Q: The target is isopentenyl-diphosphate delta-isomerase from Cellulomonas, and the binder is a 68-residue miniprotein.
Target sequence: MAETDLVELVDEQGTPTGQTQVGAAHRAPGLLHRAFSVVVVDDAGRMLLQQRADAKLRFPGLWTNACCGHPAPGADLAASAARRVREELGVDLVDAHEVGTFRYRALDAGSGHVETEYDHVVVGRLAGGLVPDPAEVGATRWVTAEEAHALVDAGVTTPWFVDVLRVVAPRATAGAVDAV
Starting binder: MLTAEERRALIMELFFLQIDLALVKRELEREEKKGGEDSKERIAFLKEEIEELKEEIREIEERLERNR

Computed backbone of the complex, before any changes:
Amino acid sequence: MAETDLVELVDEQGTPTGQTQVGAAHRAPGLLHRAFSVVVVDDAGRMLLQQRADAKLRFPGLWTNACCGHPAPGADLAASAARRVREELGVDLVDAHEVGTFRYRALDAGSGHVETEYDHVVVGRLAGGLVPDPAEVGATRWVTAEEAHALVDAGVTTPWFVDVLRVVAPRATAGAVDAV
Amino acid sequence: MLTAEERRALIMELFFLQIDLALVKRELEREEKKGGEDSKERIAFLKEEIEELKEEIREIEERLERNR
């Protein structure tokens, strides 16, 4: 996504409130905007991770879910996710559907930028082989559930990755409250 | 008897349960390190959740194996 592309501003319930440029939304203190995080699982039950390229402006070098992005204002979520997967990973995303949302705020110390996102978790699978764009993607890896959590434990993932895992976990995160 | 679509849905559900199991196990470890009386009831709850998740995982694994 180019820094001059538009993103949709939202309230805490995800209701559109306006739009702005990607760059403006990410300058401190951050503006709450719509985003998506794509989770890809293969026929062997493994999840695709990407390591963000070193050239990325925000959160370079960290491991995360298959793909992240921002839909243009009013754009279809699944179509936006598929477009971004094609851009970053050179492959079609199929059977895409939303499984949940979360909000998060994270500072990228390197840029001084702040992510403040109403994030839609979209799950799907790939139709074809990966052709990652090296300007966006430094590496890819297919991992088990335990390996994904081990990377979180090691402190090498993006700040939102653990939240993505919580969204896809039907029991552990019952609204992020203690089990009562 | 599973269609390809049904098989993929089960594989996805299995992965999500495995993510869930790993999260609950880590929460249990944190509670066990804290200790104290307030943690006893939460530890018991988390242990029960782990056993339920393991049973659900086994059931899906068996369905996938029967329909390889």
The complexes are modeled and every binding outcome is a prediction made from those models, not a measurement. Step 1 makes three swaps in the binder, R8L/L17A/L53E. R8 and L17 sit on helix 1, L53 on helix 2. What happens?

A: Computed binding goes down by a large margin, so the starting design remains the running best. Before the swaps, R8 lies against the target's R125 despite their like charges, L17 only grazes P170, and L53 rests on R171. Afterwards the model finds no placement it can trust, so there are no new contacts to read and no way to say which swap matters most.

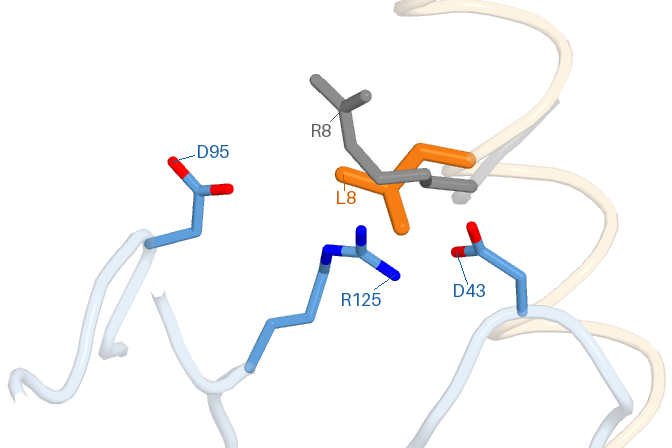
R8L in close-up, with the old side chain in gray, the new one in orange and the target's D43, D95 and R125 in blue. Each close-up shows one of several predicted models, with close polar atoms joined by dashes; only those that persist from model to model count as bonds in the text.

Q: Step 2 goes back to the running best and tries R8E/L53E. Does an acid at position 8 suit the target's R125?

A: It doesn't appear to: the pair is computed to be strongly unfavorable, and the running best is unchanged. E8 still lies against R125, but it now sits near the target's D95, another acid. Repulsion between those two may be part of the problem. On helix 2, E53 loses the steady contact L53 had with R171, and the binder's R26 no longer packs on D153. L53E is in both steps so far, so neither position can be blamed alone.

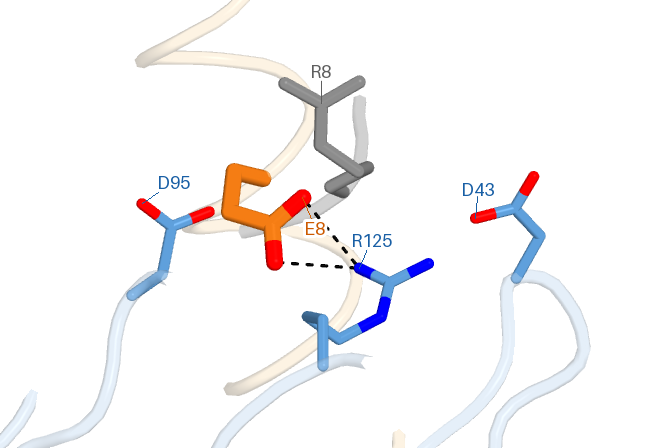
R8E in close-up, with the target's D43, D95 and R125.

Q: Step 3 is D20E/L53I. One swap lengthens an acid on helix 1; the other reshapes a greasy side chain on helix 2. What is the result?

A: A plain predicted gain, and both swaps are carried into the running best. D20 packs on the target's A169, P170 and R171, and its side chain hydrogen-bonds to the backbone of R171 and A172. E20 keeps those hydrogen bonds and lets go only of P170. I53 has no steady contact, where L53 had touched R171. The contact list shows no clear source for the gain, and the swaps aren't separated.

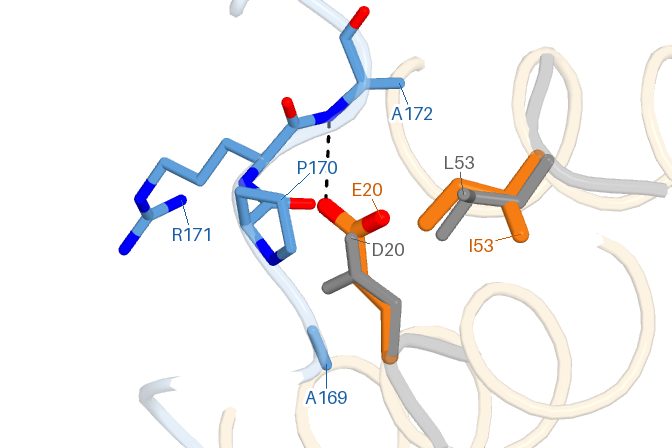
D20E and L53I in close-up, with the target's A169, P170, R171 and A172.

Q: Step 4 tries R8Q/E20F, removing a charge at each position. How does the target respond?

A: Predicted affinity is far lower, and the running best stays put. Q8 still packs on the target's D43 and R125, as R8 did. F20 packs on A169, P170 and A176 but gives up the hydrogen bonds to the backbone of R171 and A172, and E49 on helix 2 loses its salt bridge with R171. Phenylalanine has neither the charge nor the polar groups of glutamate, which probably hurts beside an arginine, though R8Q may contribute.

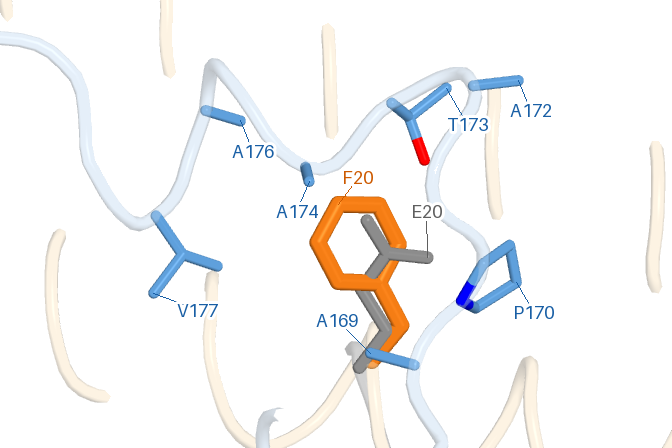
E20F in close-up, with the target's A169, P170, A172, T173, A174, A176 and V177.

Q: Step 5 combines Q18E/A22L/R63I. Q18 and A22 are on helix 1, R63 far along helix 2. Does a larger side chain at 22 help here?

A: Not in this company: there is a plain predicted loss, and the swaps are dropped. L22 reaches the target's A145 and E146 as well as the H149 that A22 already touched. E18 grazes A145 just as Q18 did, and position 63 touches nothing before or after. Meanwhile I19 loses H149 and R26 loses D153. These contacts don't settle which swap is responsible.

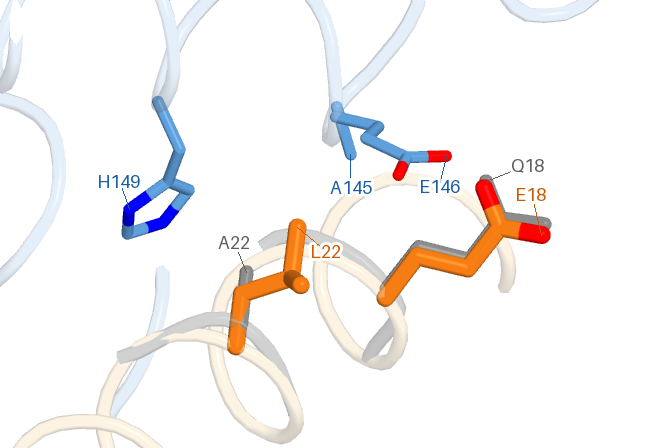
A22L and Q18E in close-up, with the target's A145, E146 and H149.

Q: Step 6 keeps that Q18E/A22L pairing but adds E20D in place of R63I. Where does Q18E/E20D/A22L land?

A: Level with the running best, which therefore stands. L22 again covers A145, E146 and H149. D20 still packs on A169 and R171 but hydrogen-bonds only to the backbone of R171, no longer to A172. Contacts shift elsewhere: F16 gains V39 and V24 gains R171, while L23 trades H149 for L165. A shorter acid at 20 seems tolerable, perhaps because the charge is kept. The contrast with step 5 comes down to R63I against E20D.

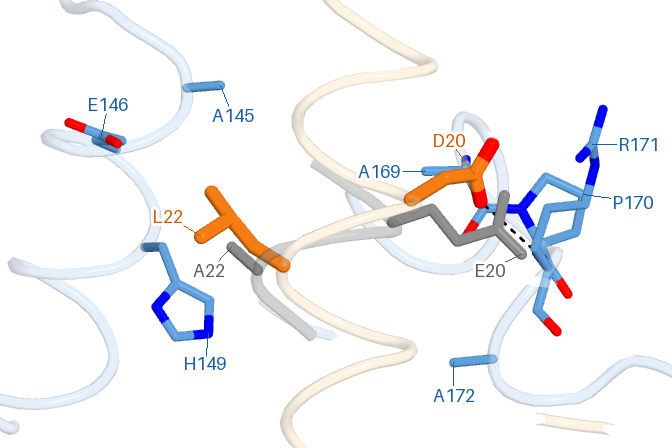
E20D and A22L in close-up, with the target's A145, E146, H149, A169, P170, R171 and A172.

Q: Step 7 is M12Y/A22L/L23W, which puts two aromatics and a leucine on helix 1. Is more bulk welcome?

A: Computed binding drops sharply, so the running best holds. Y12 packs on the same V41 and V123 as M12, and L22 makes its usual wider contact. W23 keeps H149 and R166 and adds V162, yet I19 loses H149, R26 loses D153 and E49 loses its salt bridge with R171. Tryptophan may simply be too large for position 23, but M12Y could share the blame.

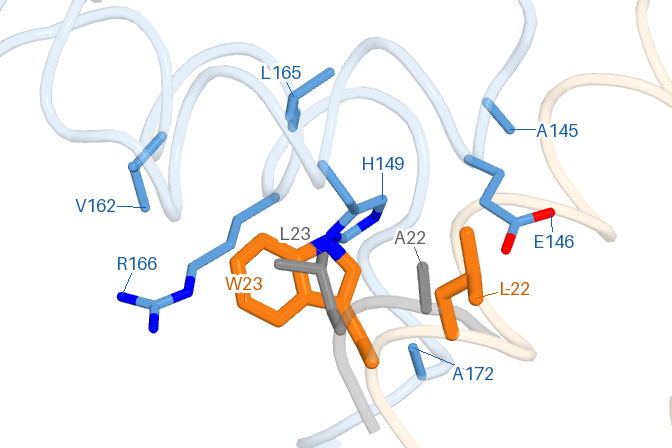
L23W and A22L in close-up, with the target's A145, E146, H149, V162, L165, R166 and A172.

Q: Step 8 tests R8K/R63Y. Does exchanging one positive side chain for another at position 8 change anything?

A: Hardly: predicted affinity is about the same, and the running best is kept. K8 packs on D43 and R125 just as R8 does, with the same like charge near R125. Position 63 stays clear of the target. The only listed loss is R26's packing on D153. Keeping the positive charge at 8 is the likely reason so little changes.

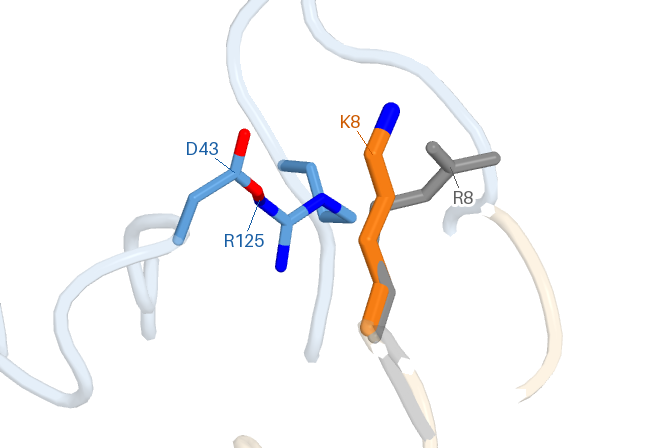
R8K in close-up, with the target's D43 and R125.

Q: Step 9 makes the swaps F16E/I19L/R42E. F16 and I19 face the target from helix 1; R42 is on helix 2. What does an acid do at 16?

A: The set is computed to be unfavorable, by a plain margin, and isn't adopted. F16 packs on the target's V41, V123 and V168; E16 leaves them all and touches P170 instead. L19 holds A145 and L165, adds V168 and A169, and its backbone hydrogen-bonds to H149. R42 had no steady contact to lose. A charged side chain is a poor match for a patch of valines, which fits the loss without proving F16E the cause.

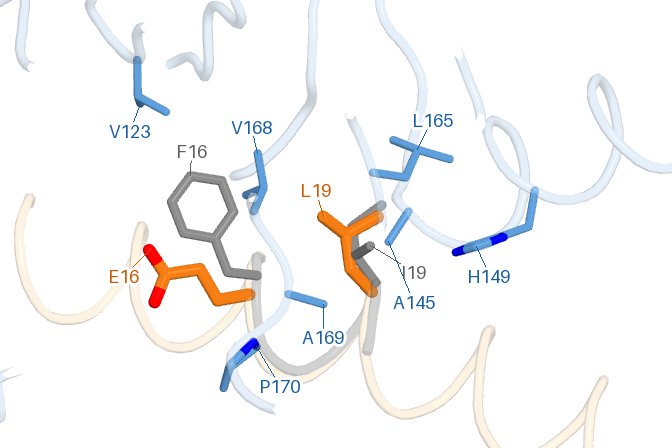
I19L and F16E in close-up, with the target's V123, A145, H149, L165, V168, A169 and P170.

Q: Step 10 keeps position 16 greasy but makes it smaller, with E13D/F16V. Is valine enough?

A: Apparently not; there is a plain predicted loss and the running best is unchanged. V16 only brushes V168 and A169, leaving V41 and V123 uncovered. Neighboring F15 picks up V39 but loses T144 and A145. E13 and D13 both lack steady contact, so the small size of valine is the likelier explanation.

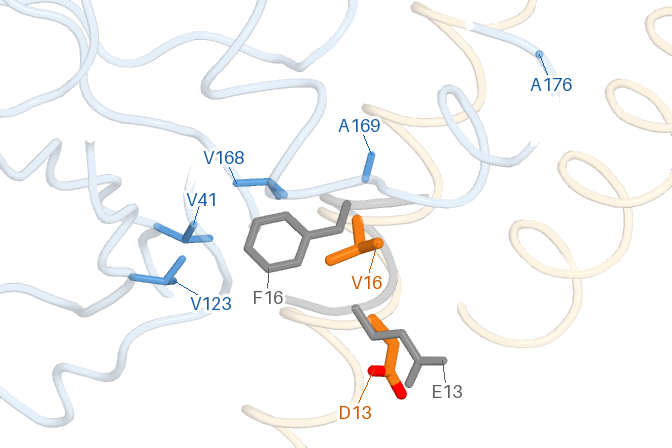
F16V and E13D in close-up, with the target's V41, V123, V168, A169 and A176.

Q: Step 11 is A22L/R26S/E49N. It enlarges position 22 and gives up charges at 26 and 49, both of which form salt bridges. Does that cost anything?

A: On balance no: predicted affinity is higher by a plain margin, and all three swaps join the running best. L22 covers A145, E146 and H149. R26 had paired with the target's E146 and D153; S26 instead hydrogen-bonds to H149. N49 still packs on R171 without the salt bridge. F16 also gains V39, L23 gains L165 and V24 gains R171, while I19 loses H149. The broader greasy cover from L22 may help, but A22L brought no gain in its earlier steps, so the combination gets the credit.

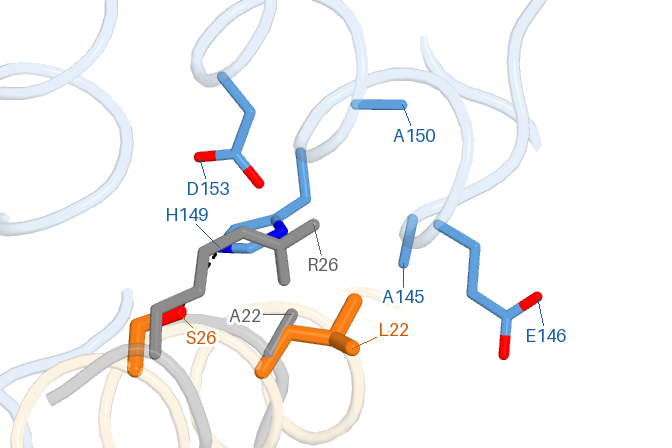
R26S and A22L in close-up, with the target's A145, E146, H149, A150 and D153.

Q: Step 12 starts from that updated design and tries L23E/R42K. Can position 23 take a charge?

A: The prediction is strongly against it, and the running best stays. L23 packs on H149, L165, R166 and A172; E23 keeps only A172. On helix 2, R42 had hydrogen-bonded to the backbone of G175 and packed on A176, while K42 has no steady contact. E20 gains contact with A172, but F45 loses A174 and N49 loses R171. Trading a greasy side chain for a charged one probably hurts at 23, with R42K a possible second cause.

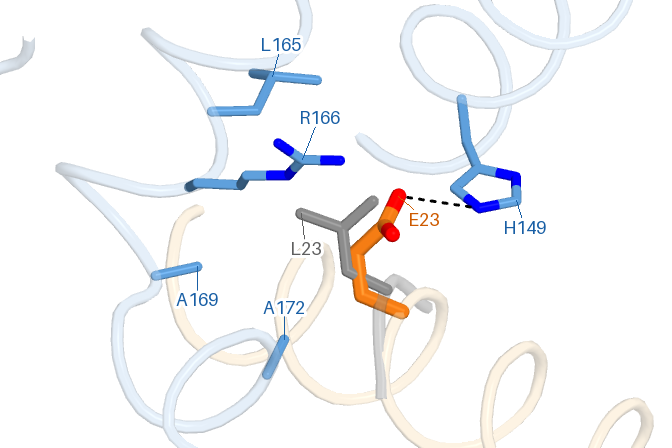
L23E in close-up, with the target's H149, L165, R166, A169 and A172.

Q: Step 13 is F16Y/E41Q/N49L. Tyrosine is still aromatic, so does it serve at 16?

A: Computed binding goes down, plainly though not drastically, and nothing is carried forward. F16 packs on V39, V41, V123 and V168, whereas Y16 keeps only V168. L49 still packs on R171, and position 41 is out of contact throughout. M12 loses V123, V24 loses R171 and R42 loses A176. Tyrosine's polar hydroxyl may sit badly among valines, though N49L is not ruled out.

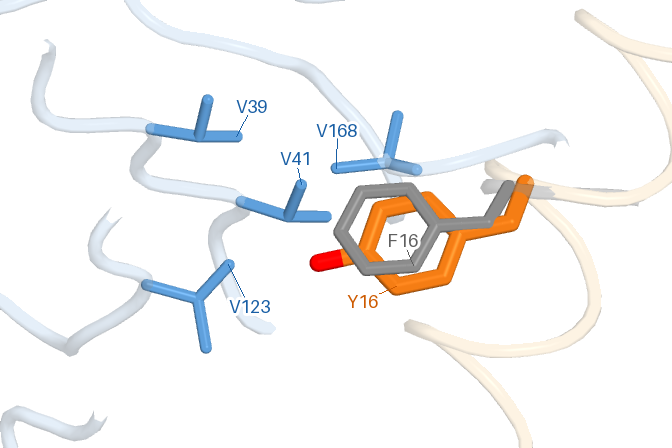
F16Y in close-up, with the target's V39, V41, V123 and V168.

Q: Step 14 tries the largest aromatic at 16, paired with a change on helix 2: F16W/E52F. What follows?

A: A large predicted loss, leaving the running best in place. W16 keeps V39, V41 and V168 but misses V123. F52 has no steady contact, where E52 had formed a salt bridge with R171. R42 also loses both G175 and A176. Phenylalanine cannot pair with R171's charge, a likely part of the loss, but the two swaps aren't separated.

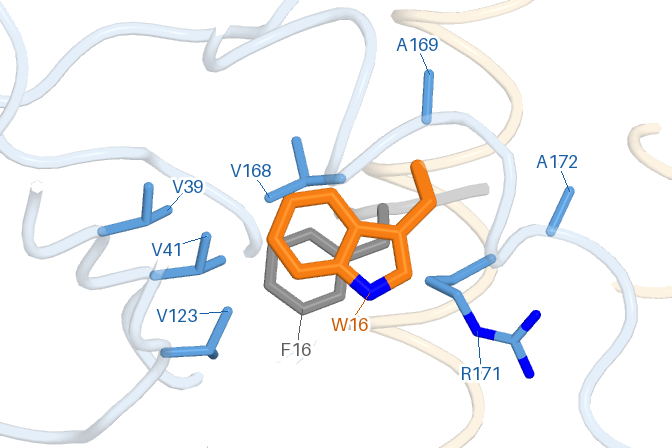
F16W in close-up, with the target's V39, V41, V123, V168, A169, R171 and A172.

Q: Step 15 is D38Y/E41D, both on helix 2. Do they matter?

A: Predicted affinity barely moves, so the running best is retained. Neither position has steady contact with the target before or after, which fits the flat result.

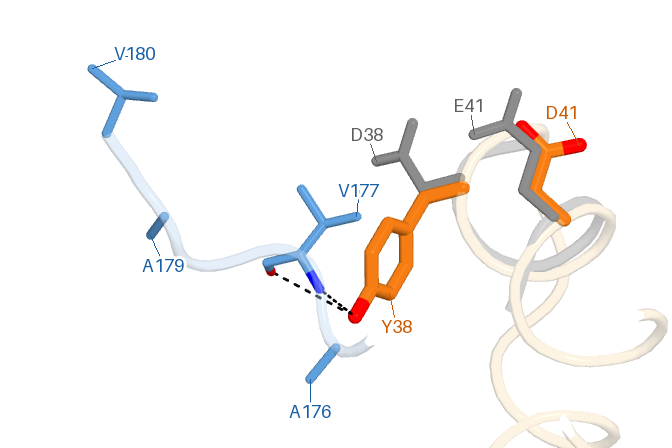
D38Y and E41D in close-up, with the target's A176, V177, A179 and V180.

Q: Which design finishes as the best?

A: The one from step 11, carrying D20E/A22L/R26S/E49N/L53I. Its predicted affinity is far higher than the starting design's.
Final binder: MLTAEERRALIMELFFLQIELLLVKSELEREEKKGGEDSKERIAFLKENIEEIKEEIREIEERLERNR

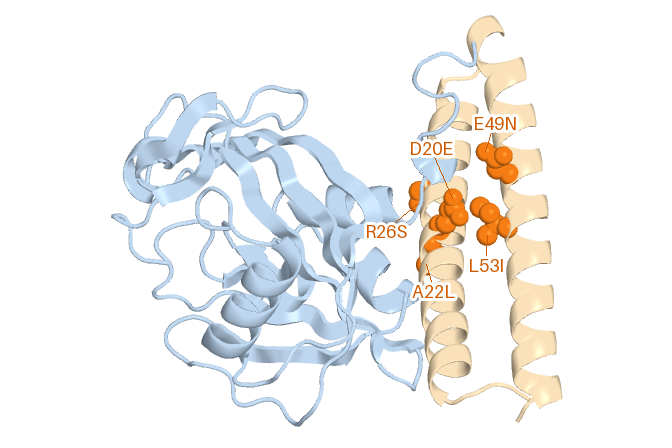
The whole final complex, with the target in pale blue, the binder in pale orange and the side chains that differ from the start as orange spheres.

Q: So what does this target want from a binder?

A: The predictions favor a greasy face on helix 1. F16 fits the patch of V39, V41, V123 and V168; every step replacing it, with E, V, Y or W, loses, though always alongside other swaps. M12 and F15 cover the same region. At 23, leucine is favored over tryptophan or glutamate, and leucine at 22 is favored only in the right combination.

Around R171, they favor acids: E20 or D20 on helix 1, with E52 and E56 on helix 2. Position 49 needn't be charged, since N49 is part of the best design. At 53, isoleucine sits in a winning pair and glutamate in two heavy losses. Position 8 seems to prefer a positive side chain, R or K, even beside R125, and R42 looks worth keeping for its reach to G175 and A176.

What to avoid, on these predictions, is charge in the greasy patch, a side chain too small to fill it, or an aromatic in place of the acids facing R171. More contact alone is no guarantee, as the mixed record of A22L shows.